# Mutating a nanobody against a DUF4288 domain-containing protein

The target is a DUF4288 domain-containing protein from unclassified Caudoviricetes.

Target sequence: MGWSIALIQNTVVVPEEERMAVAKKLIKVTDKFWDVDETISGVDAMNVVFYGGKLEFDGDDMEHMDYVTGNDEACAALAAAGATGRLTFGSLEGDNRGTFWGVEFASGHYRRLRATTADINWNIGTSIPA

Starting nanobody, numbered sequentially along the chain: QVQLVETGGGLVQAGGSLRLSCVASGGSYIILKMGWFRQAPGKERDFVAGIIIRRGVTYYQDSVKGRFTISRDNAKNTVYLQMNSLKPEDTAVYYCKARLRSDSNPHDYSDVWGRGTLVTVSS

Here is the predicted structure of the unmutated complex.
């Protein structure tokens, strides 16, 4: 059985000139998510991975497919492409209800975030180079 | 259970065209994405084209881009593959795949494959 997760924040910005290349890298390192590999064109990769200039997380209102935050290769690819901002998700059900997790990008690095309910206090992780 | 049935395969001369259809039937489900894969004799099954149903976004293997077009008819639960400018190397069994959200547990995903339809492109 799966768990419902929700996208909480998505302020991640990738420089426009880097989006096509990073989309191809993301598809490669998350291949079970997309059913494709690096033979897809850069334009198609960008259209799959981004919508309206923002990373897209397919699903319905109650369920998102987080292919990024727990995947070091995906996070490193985004950091190397100059991503900035935060990407956070939260659990809606089960024993983990009221927990939140994510990643923050800055200056070619990323760090993981974790929080719980009521008084969210993000624990800042070790900076990891791209 | 959900079933996918491909039709439209056959023998065609190089340079010709074929239109494949994939009809999803049975069960209660939400289709998240559909796609076409192909398997030539002695080779692994390879991605050809896909569509994300909610967004209508299409994507293609580079070797078929510009020649093949994937499209959908949501009212008929059908996905099409229009194959133009066919080449002998396009000869393969073409399989439809769907990623579905289960009707018994809306948080489960399942992948369903069709039985395939043979496309033969002669020189």
């Amino acid at each position: 059985m799966g768990w419902s997760i929700a996208l909480i924040q998505n302020t991640v910005v990738v420089p426009e000139e880097e989006r096509m290349a990073v989309a191809k890298k993301l598809i490669k390192v998350t291949d079970k998510f997309w059913d494709v590999d690096e033979t897809i064109s850069g334009v198609d990769a960008m259209n799959v991975v981004f919508y309206g200039g923002k990373l897209e997380f397919d699903g319905d209102d109650m369920e998102h497919m987080d292919y990024v935050t727990g995947n070091d290769e995906a996070c490193a690819a985004l950091a190397a492409a100059g991503a900035t901002g935060r990407l956070t998700f939260g659990s809606l059900e089960g024993d983990n209800r009221g927990t939140f997790w994510g990643v923050e990008f800055a200056s070619g690095h990323y760090r993981r975030l974790r929080a719980t309910t009521a008084d969210i206090n993000w624990n800042i992780g070790t900076s990891i180079p791209a | 259970q959900v079933q996918l049935v491909e039709t439209g395969g056959g023998l065609v001369q190089a340079g010709g065209s074929l239109r494949l259809s994939c009809v999803a039937s049975g069960g209660s489900y939400i289709i998240l994405k559909m796609g076409w894969f192909r398997q030539a004799p002695g080779k692994e099954r390879d991605f050809v084209a896909g569509i994300i149903i909610r967004r209508g976004v299409t994507y293609y293997q580079d070797s078929v881009k510009g020649r093949f077009t994937i499209s959908r008819d949501n009212a008929k639960n059908t996905v099409y593959l229009q194959m133009n400018s066919l080449k002998p190397e396009d000869t393969a069994v073409y399989y439809c795949k769907a990623r579905l959200r289960s009707d018994s547990n809306p948080h489960d995903y399942s992948d369903v494959w069709g039985r395939g339809t043979l496309v033969t492109v002669s020189s």

All structures and binding outcomes here come from computation, not experiment.

## Arg54Glu/Tyr59Leu/Tyr109Asn

Predicted affinity is much higher than for the starting nanobody, which has no reliable binding mode. In CDR2, Leu59 packs against the target's Trp34, Asp44 and Val48, while Glu54 and CDR3's Asn109 only graze acidic target residues. Leucine suits that largely hydrophobic patch and may be the main contributor, though the three changes aren't separated. This mutant becomes the parent.

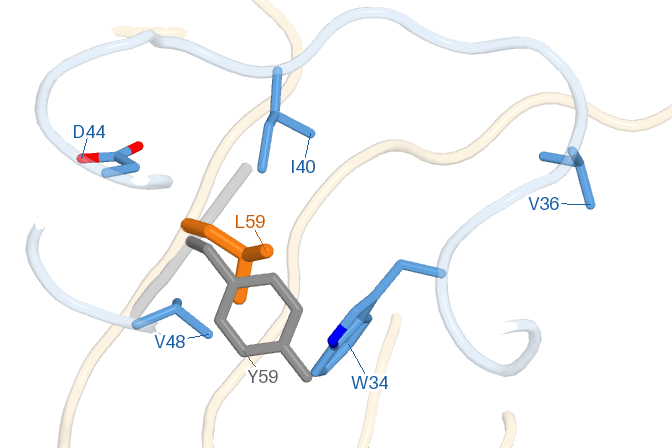
Tyr59Leu near target Trp34, Asp44 and Val48, with the old side chain gray, the new one orange and target residues blue. Throughout, dashed lines are the polar contacts of just the one model drawn; the text goes by what most predictions agree on, which may be fewer bonds.

## Lys33Tyr/Met34Val/Lys97Val

This mutant is expected to be a much weaker binder, and the model cannot place it reliably. In the parent, CDR1's Lys33 forms a salt bridge with target Asp31 and lies against Phe33 and Trp34, which Met34 only brushes. CDR3's Lys97 hydrogen-bonds to the target's Phe33 backbone. Tyrosine lacks the charge and valine has no side-chain donor, so both polar links are probably lost.

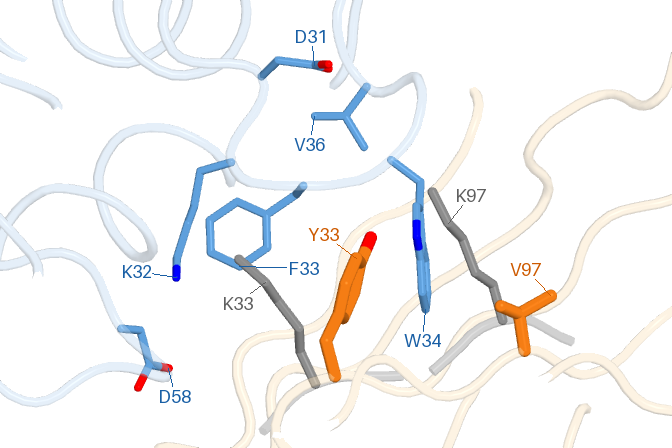
Lys33Tyr and Lys97Val near target Asp31, Phe33 and Trp34.

## Gly50Ser/Ile51Leu/Thr58Ile

Predicted affinity is far lower, with no dependable pose. These CDR2 positions make only marginal contact in the parent, Gly50 and Ile51 with target Trp34 and Thr58 with target Asp44. The contacts don't explain the loss, though a side chain at position 50 might crowd the tryptophan.

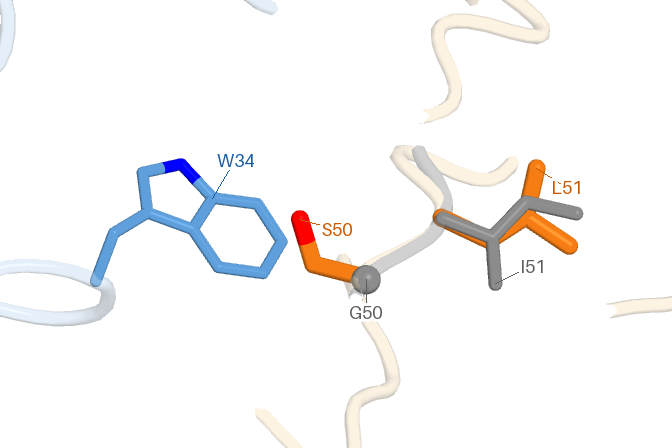
Gly50Ser and Ile51Leu laid onto the parent's pose, beside target Trp34.

## Thr58Leu/Arg99Phe/Asn105Ile

The result is a much lower predicted affinity and an uncertain binding mode. CDR3's Arg99 pairs with target Asp31 and rests on Phe33, and phenylalanine could replace the packing but not the charge. That is a plausible cause, since the binder's Thr58 contributes little contact and Asn105 nothing consistent.

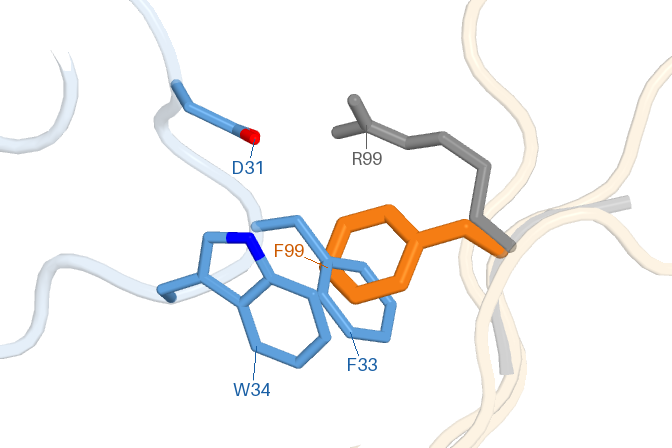
Arg99Phe laid onto the parent's pose, near target Asp31, Phe33 and Trp34.

## Ile52Val/Arg99Val/Pro106Gly

Here a much weaker binder is expected. Val99 still meets target Phe33 but gives up the salt bridge to Asp31. In CDR2, the shorter Val52 keeps target Asp58 and trades Val48 for Trp34. Gly106 brushes target Glu63, and the binder's Arg55 gains a hydrogen bond to the target's Glu56 backbone, but these additions apparently don't compensate.

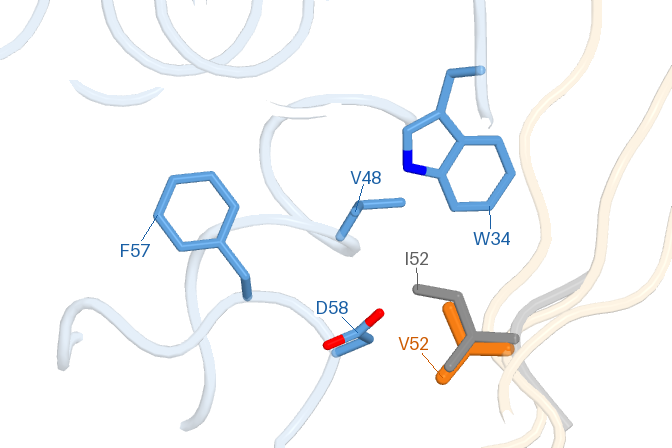
Ile52Val among target Trp34, Val48 and Asp58.

## Gly35Ser/Pro106Ser

Predicted affinity is much lower for this pair, and no convincing complex emerges. The parent's Gly35, in CDR1, just reaches target Phe33 and Trp34, while Pro106 has no persistent contact. Serine may take up room the rings need, or losing proline may loosen CDR3, but the contacts settle neither idea.

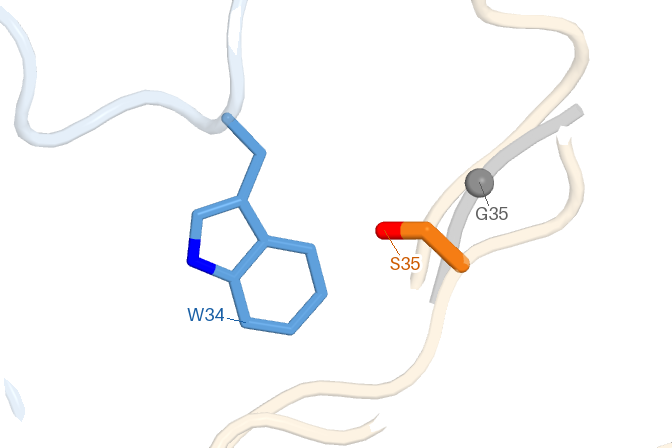
Gly35Ser beside target Trp34.

## Ile51Val/Val57Trp/Arg99Ile

The mutant is expected to bind far more weakly and has no reliable pose. CDR2's Val57 sits against Asn47 and Val48 on a target helix, where tryptophan may be too bulky. Arg99Ile also removes a charge partner for target Asp31, while Ile51Val trims a residue with little contact.

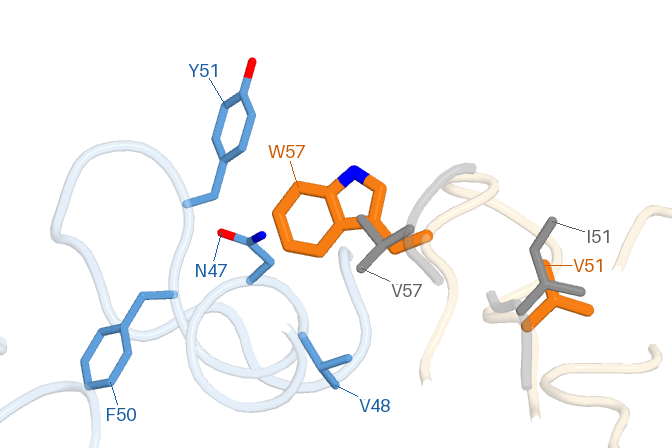
Val57Trp and Ile51Val, with target Asn47, Val48 and Tyr51.

## Lys33Pro/Val57Ile/Leu59Tyr

These changes give a far lower predicted affinity, with the placement unresolved. Proline cannot make Lys33's salt bridge to target Asp31 and may distort CDR1. Ile57 adds bulk beside target Asn47 and Val48, and Tyr59 restores the starting ring where leucine packs against target Trp34. Any of these could be responsible.

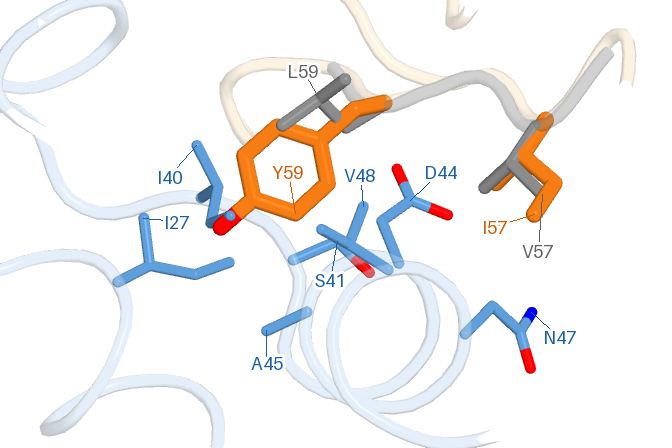
Leu59Tyr and Val57Ile laid onto the parent's pose, near target Ile40, Asp44, Asn47 and Val48.

## Met34Phe/Arg55His/Thr58His

Expect a much weaker binder from this combination. CDR2's Arg55 hydrogen-bonds to the backbone of target Asn47 and Val48, whereas the shorter histidine engages Tyr51 and Glu56 instead. The binder's Glu54 also ends up near target Asp58, an unfavorable charge pairing. Phe34 and His58 remain marginal, and new framework contacts from Gln61 and Lys65 seem insufficient to offset the losses.

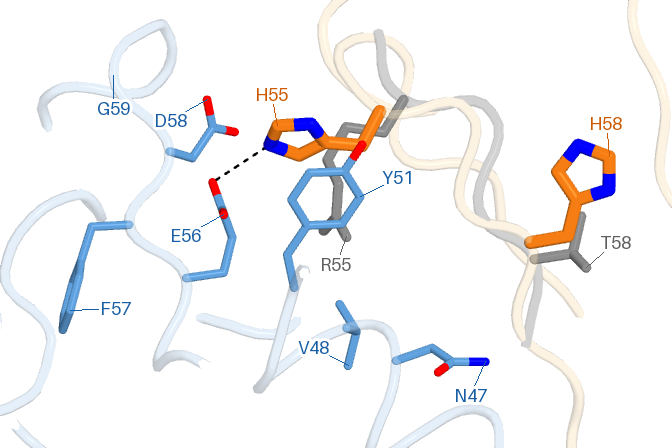
Arg55His and Thr58His, with target Asn47, Val48, Tyr51 and Glu56.

## Ile52Asp/Leu59Val

Predicted affinity is far below the parent's, and the model finds no trustworthy pose. Ile52 lies against target Val48 and Asp58, so aspartate would put a negative charge beside both a hydrophobic group and another acid. Valine at 59 may also be too short to fill leucine's place by target Trp34.

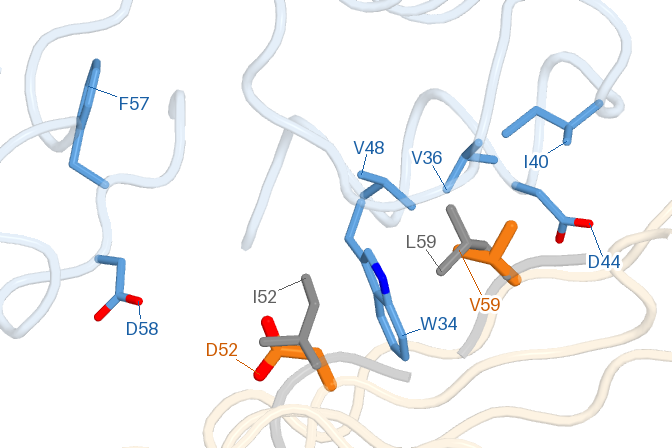
Leu59Val and Ile52Asp near target Trp34, Val48 and Asp58.

## Ile51Tyr/Arg55Lys/Lys97Ser

This one is expected to be a much weaker binder, without a settled pose. Lysine keeps Arg55's charge but lacks the branched guanidinium group suited to bonding the backbone of both target Asn47 and Val48. Ser97 is probably too short to reach the target's Phe33 backbone, and Tyr51 adds bulk at a position with little contact.

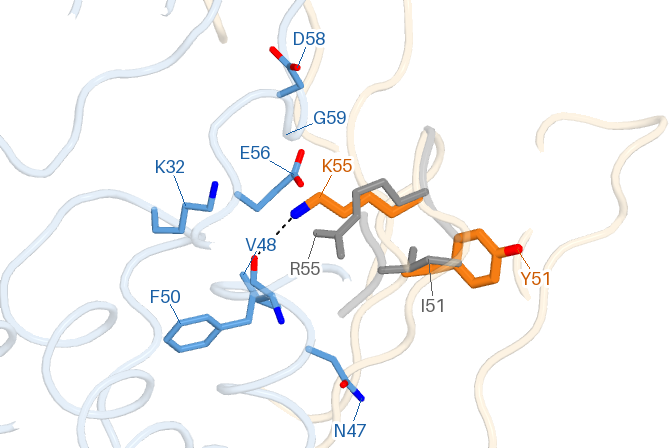
Arg55Lys and Ile51Tyr, with target Asn47, Val48 and Glu56.

## Lys33Met/Leu59Tyr/Asn105Ser

The predicted affinity is much lower, and the binding mode is unclear. Methionine mimics Lys33's long chain but cannot form its salt bridge with target Asp31. Tyrosine also replaces the well-packed Leu59, so this doesn't isolate the charge. Asn105 has no regular contact to lose.

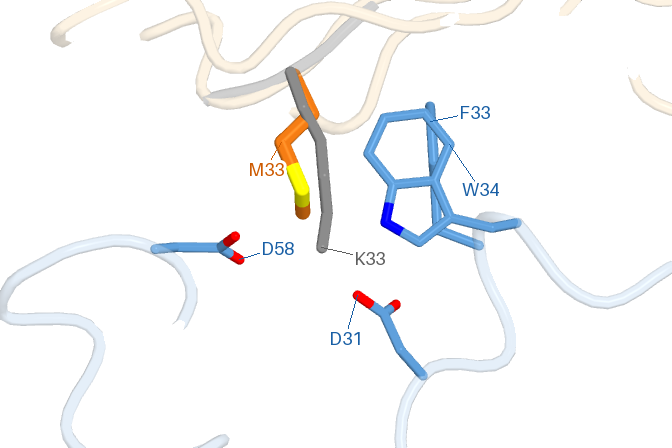
Lys33Met laid onto the parent's pose, near target Asp31, Phe33 and Trp34.

## Ile52Tyr/His107Ser

Predicted affinity is higher, and this mutant becomes the parent. Where Ile52 offers only packing, Tyr52 keeps target Val48, packs against Trp34 and hydrogen-bonds to it. A ring with a polar tip seems well matched to this mixed surface. In CDR3, Ser107 gives up most of histidine's contact with target Trp3, making tyrosine the likelier contributor.

Nearby, the binder's Leu59 exchanges target Val48 for Ile27 and Ala45. Framework Gln61 gains a hydrogen bond to target Thr39, while Lys65 loses one to target Ser41.

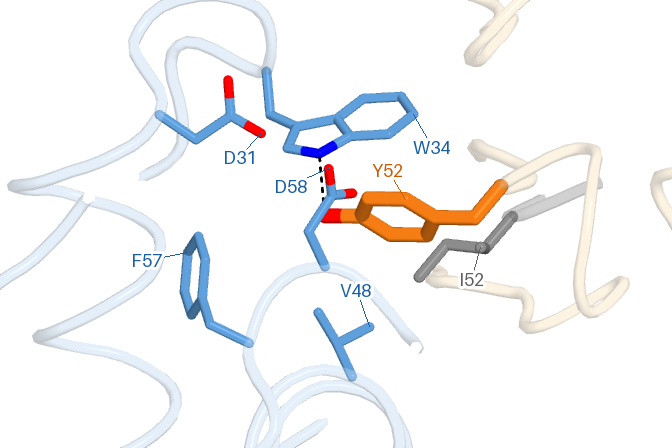
Ile52Tyr among target Asp31, Trp34, Val48 and Asp58.

## Arg55Ile/Arg99Trp/Ser107Val

Against the new parent, this is expected to be a far weaker binder, and it cannot be placed with confidence. Arg55 now rests on target Tyr51 and forms a salt bridge with Glu56, which isoleucine cannot do. Trp99 puts a bulky ring where arginine lies on target Phe33, and Val107 replaces a serine that hardly reaches the target.

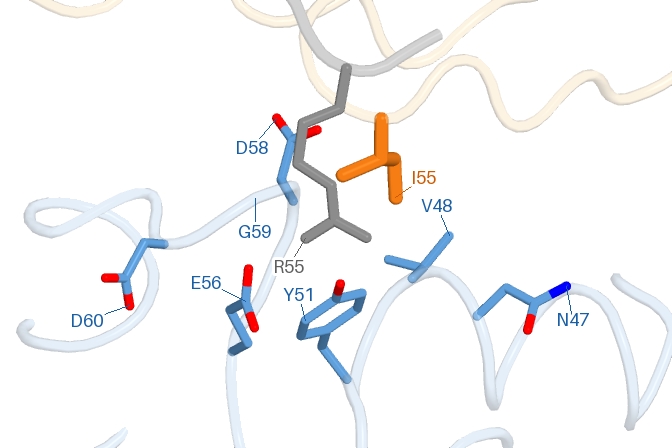
Arg55Ile near target Tyr51, Glu56 and Asp58.

## Ile30Arg/Glu54Ser/Val57Thr

A stronger binder is expected, and all three mutations carry forward into the parent. Thr57 retains valine's packing on target Asn47 and Val48 and adds backbone and side-chain hydrogen bonds to Asp58. Ser54 removes a negative charge close to target Asp60. Both changes plausibly suit this acidic loop, while position 30 in CDR1 makes no consistent contact before or after.

The binder's Arg55 also gains hydrogen bonds to target Glu56 and Asp58, and framework Asp62 gains one to the target's Ser41 backbone.

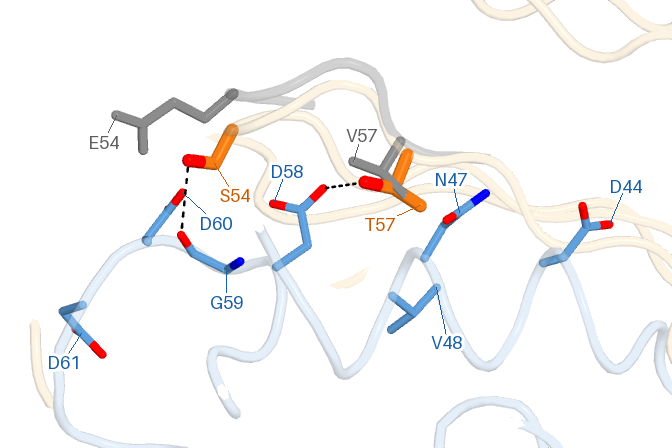
Val57Thr and Glu54Ser, with target Asn47, Val48, Asp58 and Asp60.

## Leu32Phe/Lys33Arg/Arg55Lys

Predicted affinity is lower. Arg33 preserves the salt bridge to target Asp31 and the aromatic packing, and CDR1's Phe32 only skims target Asp61. Lys55 pairs with target Glu56 and keeps Asp58, but loses arginine's bonds to the Asn47, Val48 and Glu56 backbone and its contact with Tyr51. This suggests that charge alone is not enough at position 55.

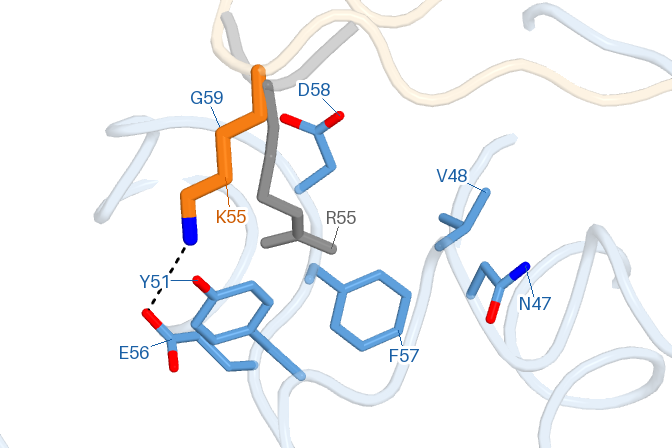
Arg55Lys near target Asn47, Val48, Tyr51 and Glu56.

## Thr57Val/Thr58Ser/Lys97Ser

The mutant is expected to be a much weaker binder despite keeping most of its packing. Val57 retains the backbone hydrogen bond to target Asp58 but has no hydroxyl for the side-chain bond. Ser97 still touches target Phe33 but no longer bonds to its backbone, and Ser58 remains peripheral. The lost hydrogen bonds are the likeliest explanation.

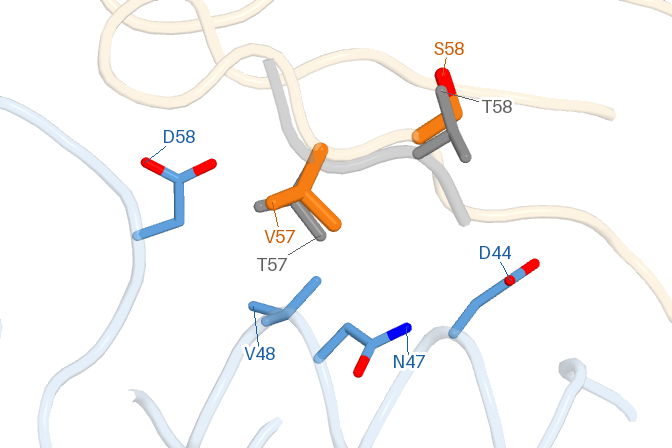
Thr57Val and Thr58Ser, with target Asp44, Asn47, Val48 and Asp58.

## Tyr52Val/Ser54Ile/Pro106Gly

Here predicted affinity is much lower, and the nanobody shifts on the target. Tyr52 hydrogen-bonds to target Asp31 and Trp34 and packs against Trp34, Val48 and Asp58, whereas Val52 meets only Phe33. Ile54 just reaches target Asp60, and Gly106 has no lasting contact.

The binder's Lys33 loses its salt bridge and framework Phe47 leaves target Trp34, although Arg55 gains a salt bridge to target Glu56. Tyrosine may therefore help hold the surrounding interface in position.

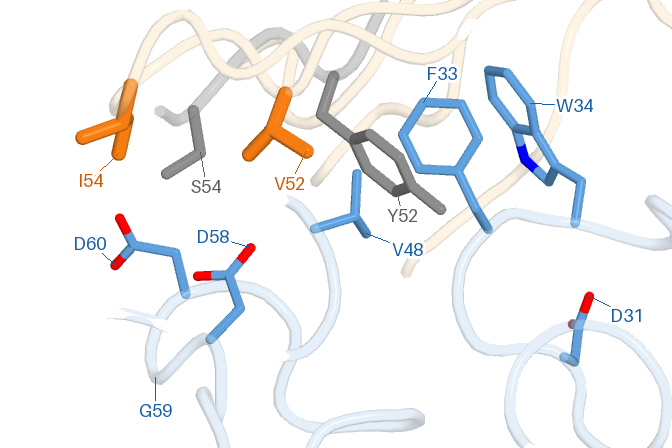
Tyr52Val and Ser54Ile, with target Asp31, Phe33, Trp34 and Asp60.

## The final design

The best design is Ile30Arg/Ile52Tyr/Arg54Ser/Val57Thr/Tyr59Leu/His107Ser/Tyr109Asn relative to the start. Its predicted affinity is much higher, and its interface is modelled with confidence.

Final sequence: QVQLVETGGGLVQAGGSLRLSCVASGGSYRILKMGWFRQAPGKERDFVAGIYISRGTTLYQDSVKGRFTISRDNAKNTVYLQMNSLKPEDTAVYYCKARLRSDSNPSDNSDVWGRGTLVTVSS

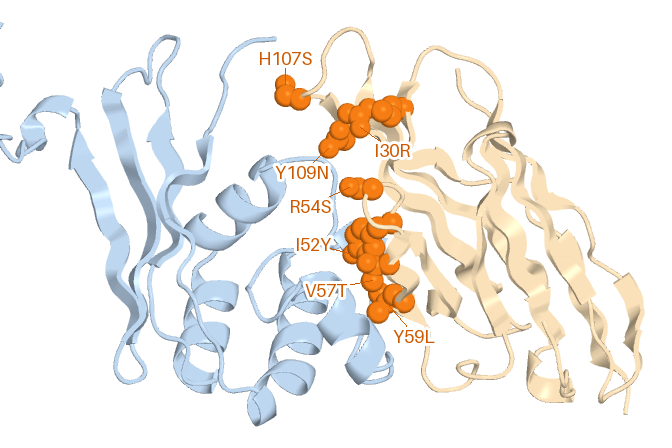
The whole final complex, with the target pale blue, the binder pale orange and side chains that differ from the start as orange spheres.

## What this target wants from a binder

The predictions favor close packing around the target's Phe33 and Trp34. The binder's Phe37, Phe47, Tyr52 and Leu59 surround the tryptophan, while Lys97, Arg99 and Asp111 meet the phenylalanine and Lys33 touches both. Position 52 does best with an aromatic ring that can hydrogen-bond, and position 59 with leucine rather than tyrosine or valine.

Around that core, the target's acids and backbone carbonyls favor positive charges and hydrogen-bond donors. Binder position 33 suits a positive charge for target Asp31, and Lys97 reaches the target's Phe33 backbone. Arg55 bonds to the target backbone at Asn47, Val48 and Glu56, while Thr57 supplies a compact hydroxyl for target Asp58. The binder's Lys65 pairs with target Asp44, and its Arg101 with target Asp60 and Asp61, though neither is varied here. Framework residues 60 to 62 add hydrogen bonds to target Thr39, Ser41 and Asp44.

The predictions disfavor uncharged replacements at binder positions 33, 55, 97 and 99, extra bulk at 57, and side chains in place of Gly35 or Gly50. Near the target's Asp58 to Asp61 loop, they favor a small, neutral residue at 54 and no acid at 52. Every mutant changes several residues, so these preferences are inferred from combinations and their contacts.